The binder, a nanobody, covers one helix of a bacterial ACT domain-containing protein, along with the loop and strand that follow it. The changes in binding described here are predictions, and the structures too are computed rather than measured.

Target sequence: MHAFHIHYRNTQGTLMRILTAVSRRGLEIHYLRALSSGSEHRADILLEVNPKQIGQLCRDWHAIVDVTDVRVGSPTPEMLGAAAGFGGPHPPASAGASGRSATAAMA

Starting nanobody: QVQLVESGGGLVQAGGSLRLSCAASGIILSEAVVAWYRQDPGKQRALVARILDDGGTVVDDSVKGRFTISRDNAKNTVHLQMNSLKPEDTAVYYCNALDIESSESYWGQGTQVTVSS

Predicted complex (target, then binder):
Amino acid sequence: MHAFHIHYRNTQGTLMRILTAVSRRGLEIHYLRALSSGSEHRADILLEVNPKQIGQLCRDWHAIVDVTDVRVGSPTPEMLGAAAGFGGPHPPASAGASGRSATAAMA
Amino acid sequence: QVQLVESGGGLVQAGGSLRLSCAASGIILSEAVVAWYRQDPGKQRALVARILDDGGTVVDDSVKGRFTISRDNAKNTVHLQMNSLKPEDTAVYYCNALDIESSESYWGQGTQVTVSS
Repeated sequence: MHAFHIHYRNTQGTLMRILTAVSRRGLEIHYLRALSSGSEHRADILLEVNPKQIGQLCRDWHAIVDVTDVRVGSPTPEMLGAAAGFGGPHPPASAGASGRSATAAMA
Repeated sequence: QVQLVESGGGLVQAGGSLRLSCAASGIILSEAVVAWYRQDPGKQRALVARILDDGGTVVDDSVKGRFTISRDNAKNTVHLQMNSLKPEDTAVYYCNALDIESSESYWGQGTQVTVSS
């Protein structure tokens, strides 16, 4: 699982273009949050993807004019908990958020 | 083994021009998303311009009409032509390349641009 943080300016349906890039690849969204502060917007998306899919998806997001940054990282405990709590088992008490230090690109 | 080497920064008077270059080794820039970001002291980095693998470009509104991004595939180099410079363009400029095949992202060391009034 990888967390994506897409920074954008929300003009003319930018959030829907961000989500369309995911859906056109047939990817399941495990978590989605859209946030704003002033003119700054961020979409947080949790996906199950391999490195090649990450590169292609980030490239597609960067093709969207109002997307200003895309960051890839490890899922937060909040994201994993929210996705699992939708009908799944509880995370184990020993589940550390360790080790996936994302050498993931700041694309 | 991947290196991005930025050059062309320096001190210039307002209204002047600079040309930044980002020369790459270990990564093919025509197979990457390449961007210039700038960062003012104490602020978040901001997109200046980017060029996609297909040659499509995005230029931030704050510099549109003044800055142009281009790629020289034969030299594996991306350029930022900066015209009509203003004091508010003063920042450290960073080259970033996302390798689409590997999803790995690389950064240059940064080059200082200072625009005096």

Numbering is sequential along each chain. The nanobody's CDR3 lies against the target helix, while Val33 in CDR1 and much of CDR2 gather around the target's Arg59 and His62. Framework residues meet the target strand at Thr68 and Asp69. Each variant is built on and compared with the parent, the best design up to that point.

## Positions 58 and 98

Val58 to Gly with Leu98 to Pro is predicted to be severely damaging. The variant cannot be placed reliably on the target. In the parent, Val58 rests against the target's Val65 and Leu98 against its Cys58. Glycine removes a side chain and proline constrains the CDR3 backbone, so either could be responsible.

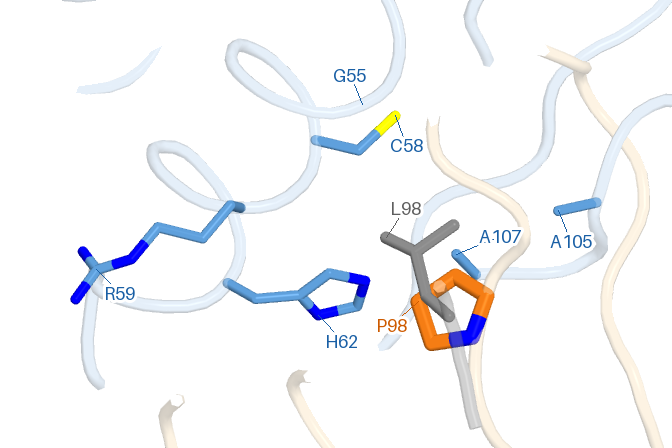
Leu98 to Pro, overlaid on the parent's pose near target Cys58, Arg59 and His62, with the old side chain gray, the new one orange and target residues blue. In every panel, a dashed line is a polar contact in that particular model; the description keeps to bonds found in a majority of the models.

## Positions 101 and 102

Changing Glu101 to Asp and Ser102 to Leu is expected to reduce affinity sharply. No dependable binding mode emerges. The parent's Glu101 forms a salt bridge with the target's Lys52, which the shorter aspartate may struggle to reach. Ser102 only grazes the target's Pro51, so leucine has no obvious contact to improve.

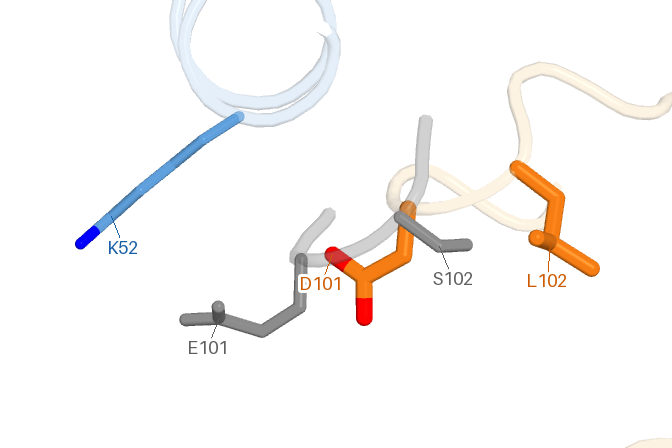
Glu101 to Asp and Ser102 to Leu, with target Lys52.

## Positions 103 and 105

With Ser103 to Ala and Ser105 to Tyr, the modelled interaction gets stronger. Ala103 keeps the contacts with the target's Pro51 and Ile54, nonpolar neighbours suited to a methyl group. Ser105 has no consistent partner, whereas the longer tyrosine hydrogen-bonds to the target's His62. The binder's Ile100 also gains contact with target Gly55. Either substitution may contribute, and both enter the new parent.

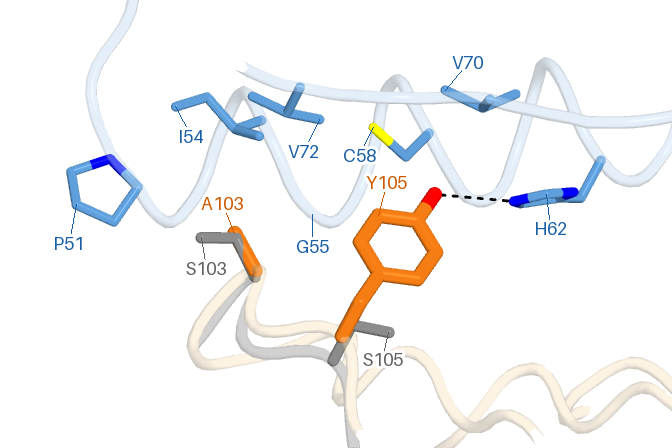
Ser103 to Ala and Ser105 to Tyr, with target Pro51, Ile54 and His62.

## Positions 98 and 103

Leu98 to Tyr, together with Ala103 back to Ser, ranks far worse. Tyr98 touches the target's His62 as well as Cys58, but the nanobody shifts, and Ser103 leaves target Pro51 and Ile54 for Val72. Despite some new contacts, the binder's Tyr37 and Arg45 lose, respectively, their packing and salt bridge with target Asp69. Serine already fits this site in the starting design, so the bulky tyrosine is the likelier cause.

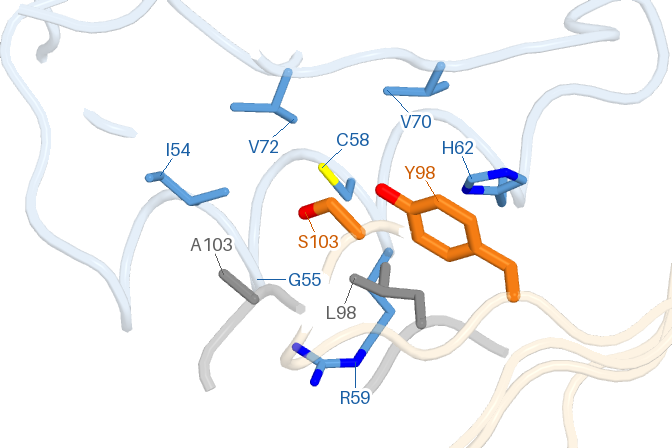
Leu98 to Tyr and Ala103 to Ser, with target Cys58, His62 and Val72.

## Positions 33 and 58

Val33 to Phe plus Val58 to Thr is predicted to diminish binding greatly. The model finds no convincing complex. The parent's Val33 sits against the target's Arg59 and His62, where a phenyl ring may be too large. Threonine is close to valine in size, though more polar beside the target's Val65.

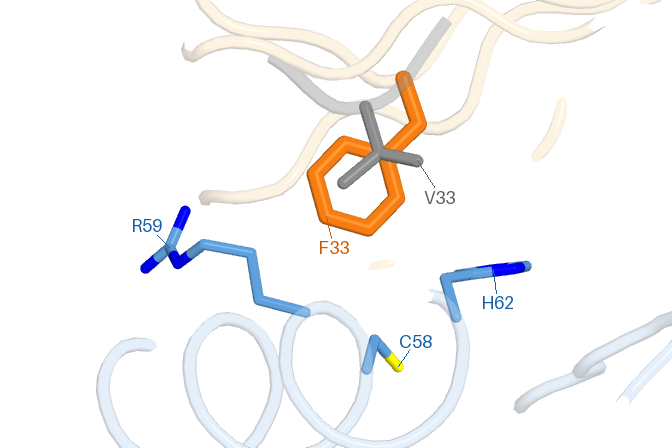
Val33 to Phe, with target Cys58, Arg59 and His62.

## Positions 53 and 98

The modelled interaction becomes much weaker with Asp53 to Thr and Leu98 to Ile. The nanobody's placement is now uncertain. Neutral threonine cannot replace the salt bridge from Asp53 to the target's Arg59. Isoleucine branches closer to the backbone than leucine and may fit less well against the target's Cys58.

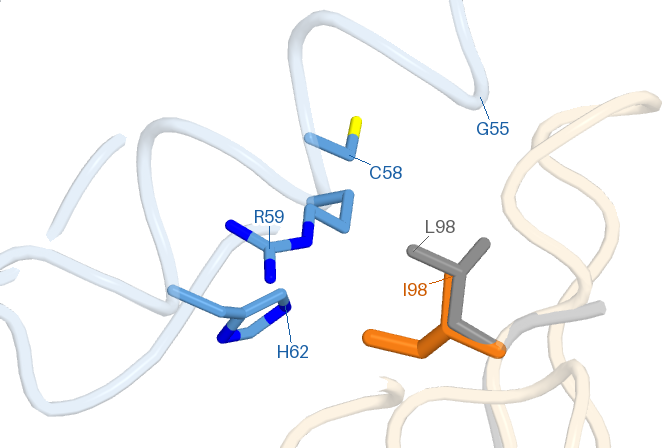
Leu98 to Ile, overlaid on the parent's pose beside target Cys58 and Arg59.

## Positions 58 and 102

Val58 to Asn with Ser102 to Arg is expected to enhance affinity. Asn58 retains valine's contact with the target's Val65, and its amide adds a hydrogen bond to that residue's backbone. Arg102 finds no lasting partner, while the binder's Leu98 gains contact with target Arg59. The hydrogen bond is the most plausible explanation, although neither substitution is tested alone. Both are carried forward.

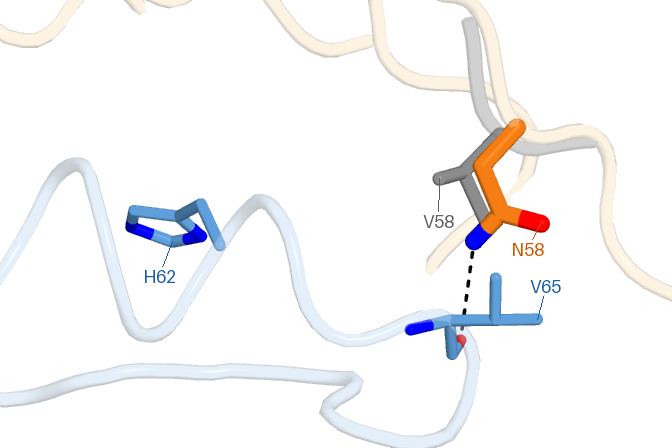
Val58 to Asn, with target His62 and Val65.

## Positions 52 and 98

Leu52 to Lys alongside Leu98 to Ile is predicted to be highly damaging. The resulting complex is too uncertain to interpret. In the parent, Leu52 covers the target's His62 and Ala63, and Leu98 meets its Cys58 and Arg59. Lysine would bring charge into a largely nonpolar contact, while isoleucine again raises a question of shape.

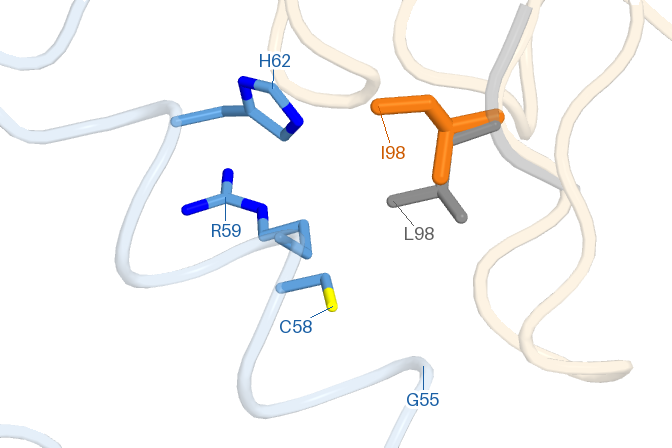
Leu98 to Ile, superposed on the parent's pose near target Cys58, Arg59 and His62.

## Positions 33 and 103

The variant carrying Val33 to Thr and Ala103 to Lys ranks much worse. It has no well-defined position on the target. Threonine introduces a hydroxyl where valine meets the target's Arg59 and His62. Lysine puts a long, charged chain where alanine meets its Pro51 and Ile54. Either could spoil a close fit.

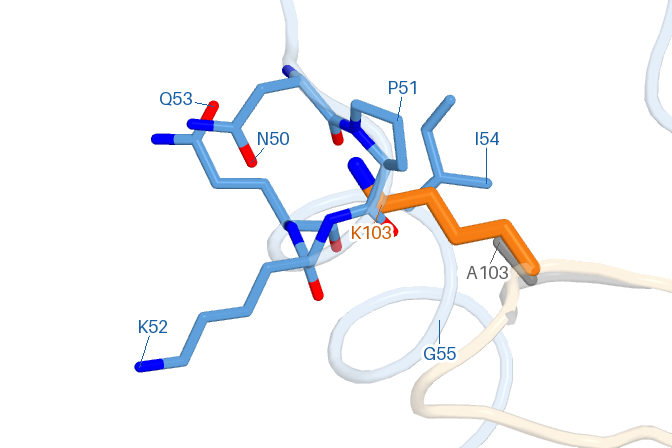
Ala103 to Lys, overlaid on the parent's pose beside target Pro51 and Ile54.

## Positions 33 and 100

Val33 to Met and Ile100 to Phe together are expected to reduce affinity. Met33 keeps the target's His62 but loses Arg59. Phe100 keeps target Arg59 but gives up Gly55 and Gln56, and the binder's Leu98 also parts from that arginine. These larger side chains apparently match the helix less well than the compact, branched originals.

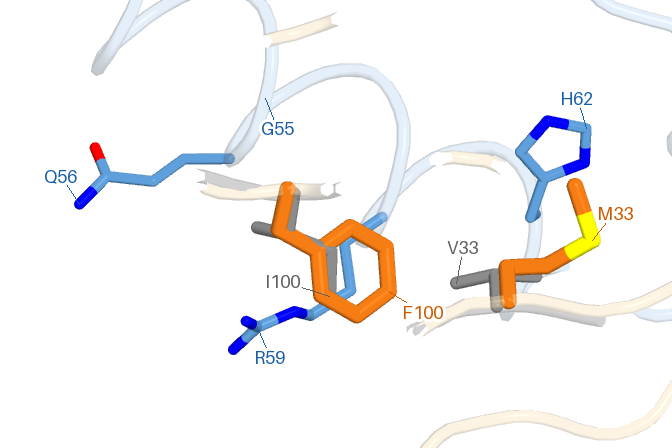
Val33 to Met and Ile100 to Phe, with target Gly55, Gln56, Arg59 and His62.

## Positions 100 and 103

Ile100 to His combined with Ala103 to Leu is predicted to diminish binding substantially. No trustworthy arrangement is found. Histidine puts a flat, polar ring where isoleucine lies along the target's Gly55, Gln56 and Arg59. Leucine suits the chemistry of target Pro51 and Ile54 but may need more room than they allow.

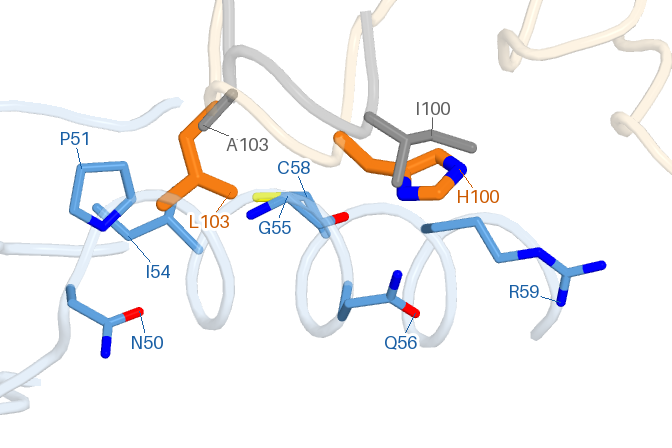
Ile100 to His and Ala103 to Leu, overlaid on the parent's pose along target Pro51, Ile54, Gly55 and Arg59.

## Positions 53 and 100

With Asp53 to Ser and Ile100 to Phe, the modelled interaction gets far weaker. The nanobody moves, and Ser53 has no stable target contact. Phe100 touches the target's Gly55 and Arg59 but not Gln56. The binder's Asp54 and Leu98 also lose target Arg59, and its Leu52 loses target His62. Both salt bridges to the arginine are therefore gone, which may explain a larger drop than in the earlier Phe100 variant.

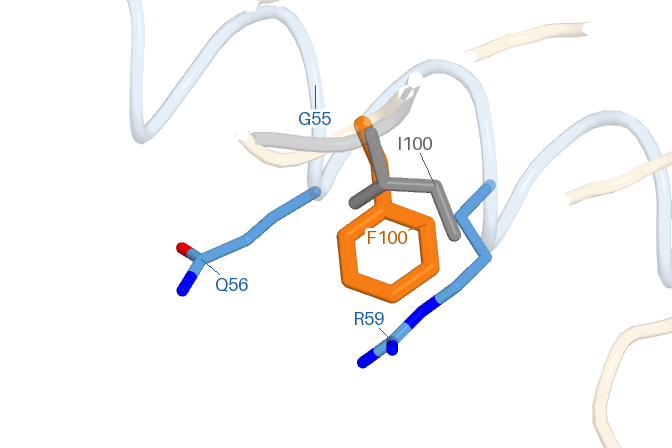
Ile100 to Phe, with target Gly55, Gln56 and Arg59.

## Positions 98 and 105

Leu98 to Phe with Tyr105 to Asp ranks worse. Phe98 keeps the target's Cys58 but trades Arg59 for Gly55. The short Asp105 loses the hydrogen bond to target His62 and only brushes Val70. The binder's Ile100 and Ala103 lose target Gln56 and Pro51 respectively, suggesting that CDR3 sits less snugly overall.

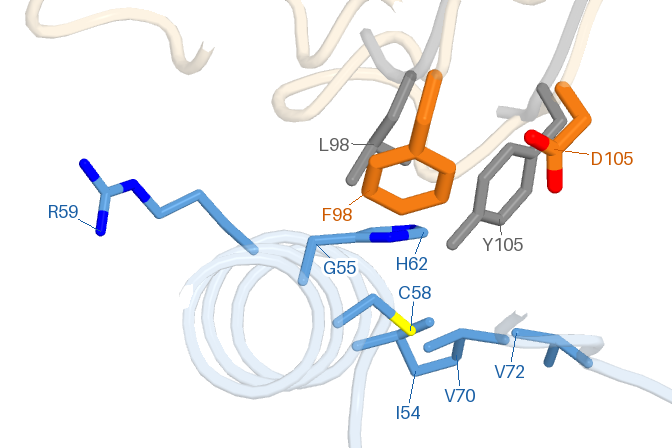
Leu98 to Phe and Tyr105 to Asp, with target Gly55, Cys58, His62 and Val70.

## Positions 98 and 103 revisited

Substituting Leu98 to Lys and Ala103 to Tyr is expected to reduce affinity heavily. The model cannot settle on a complex. Lysine brings positive charge to a site touching the target's Cys58 and Arg59, where repulsion is plausible. Tyrosine may overfill alanine's place against target Pro51 and Ile54.

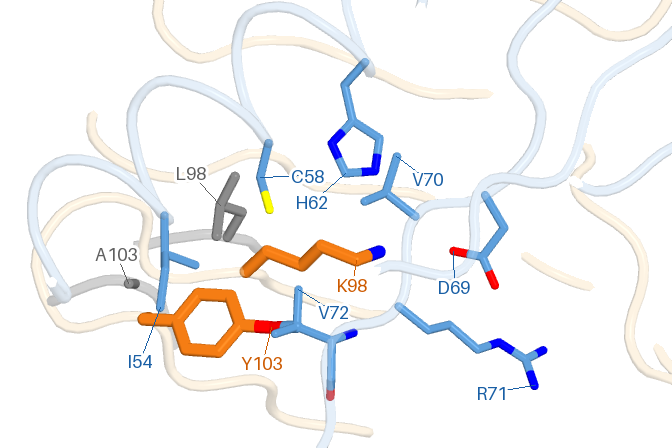
Leu98 to Lys and Ala103 to Tyr, with target Ile54, Cys58 and His62.

## Positions 50 and 100

Arg50 to Asn paired with Ile100 to Ser is predicted to be very damaging. The binding geometry is unresolved. The parent's Arg50 lies against the target's His62 and hydrogen-bonds to the backbone of His62, Ile64 and Val67. Asparagine is probably too short to span these groups, and serine removes most of the nonpolar surface that Ile100 offers the helix.

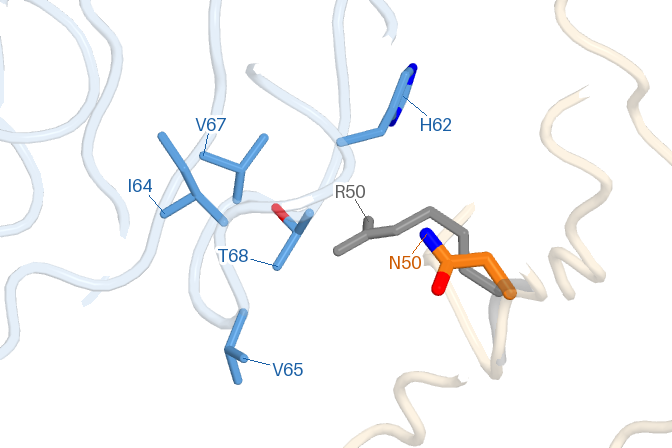
Arg50 to Asn, overlaid on the parent's pose near target His62, Ile64 and Val67.

## Positions 50 and 98

Arg50 to Glu with Leu98 to Ile also ranks far worse. No credible placement results. Glutamate cannot donate hydrogen bonds to the target's backbone carbonyls as arginine can. Ile98, which replaces leucine against target Cys58 and Arg59, fares poorly in every pairing but is never tested alone.

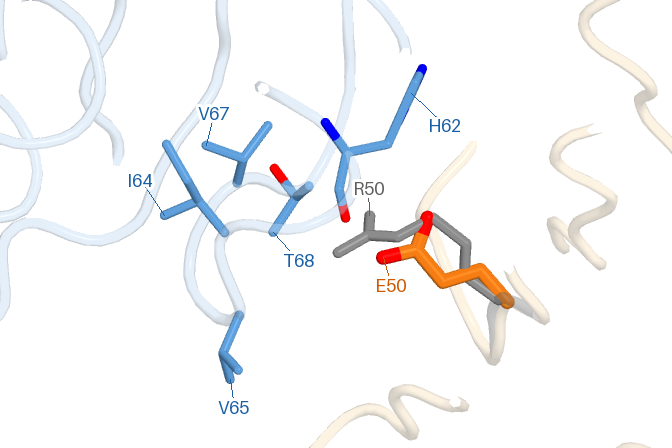
Arg50 to Glu, overlaid on the parent's pose near target His62, Ile64 and Val67.

## What the target wants

The best design carries Val58 to Asn, Ser102 to Arg, Ser103 to Ala and Ser105 to Tyr. It ranks better than the start, with a confidently predicted interface.

Final nanobody: QVQLVESGGGLVQAGGSLRLSCAASGIILSEAVVAWYRQDPGKQRALVARILDDGGTNVDDSVKGRFTISRDNAKNTVHLQMNSLKPEDTAVYYCNALDIERAEYYWGQGTQVTVSS

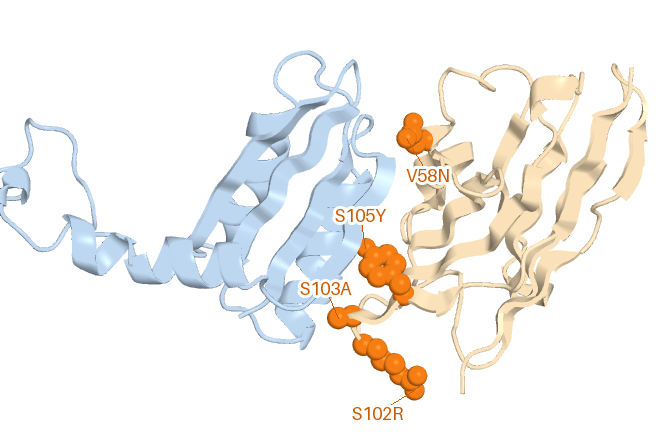
The final complex, with the target pale blue, the binder pale orange and the side chains that differ from the start as orange spheres.

Because substitutions come in pairs, single-position preferences remain inferences. Along the target helix, the predictions favor closely fitting nonpolar side chains on the binder: Val33, Leu52, Leu98, Ile100 and a small Ala103. Around these, they favor acidic Asp53 and Asp54 facing the target's Arg59, and Tyr105 reaching its His62. For the backbone at the end of the helix and in the following loop, they favor hydrogen-bond donors, the long Arg50 and the amide of Asn58.

The framework completes the interface, though it is never varied. Its Tyr37 and Arg45 hold the target's Asp69, Leu47 meets target Thr68, and Gln44 and Asp60 pair with target Arg71 and Arg9 respectively.

The predictions argue against added bulk or charge at the binder's nonpolar positions, against replacing Leu98 even with its isomer, and against giving up Arg50 or the acidic grip on the target's Arg59.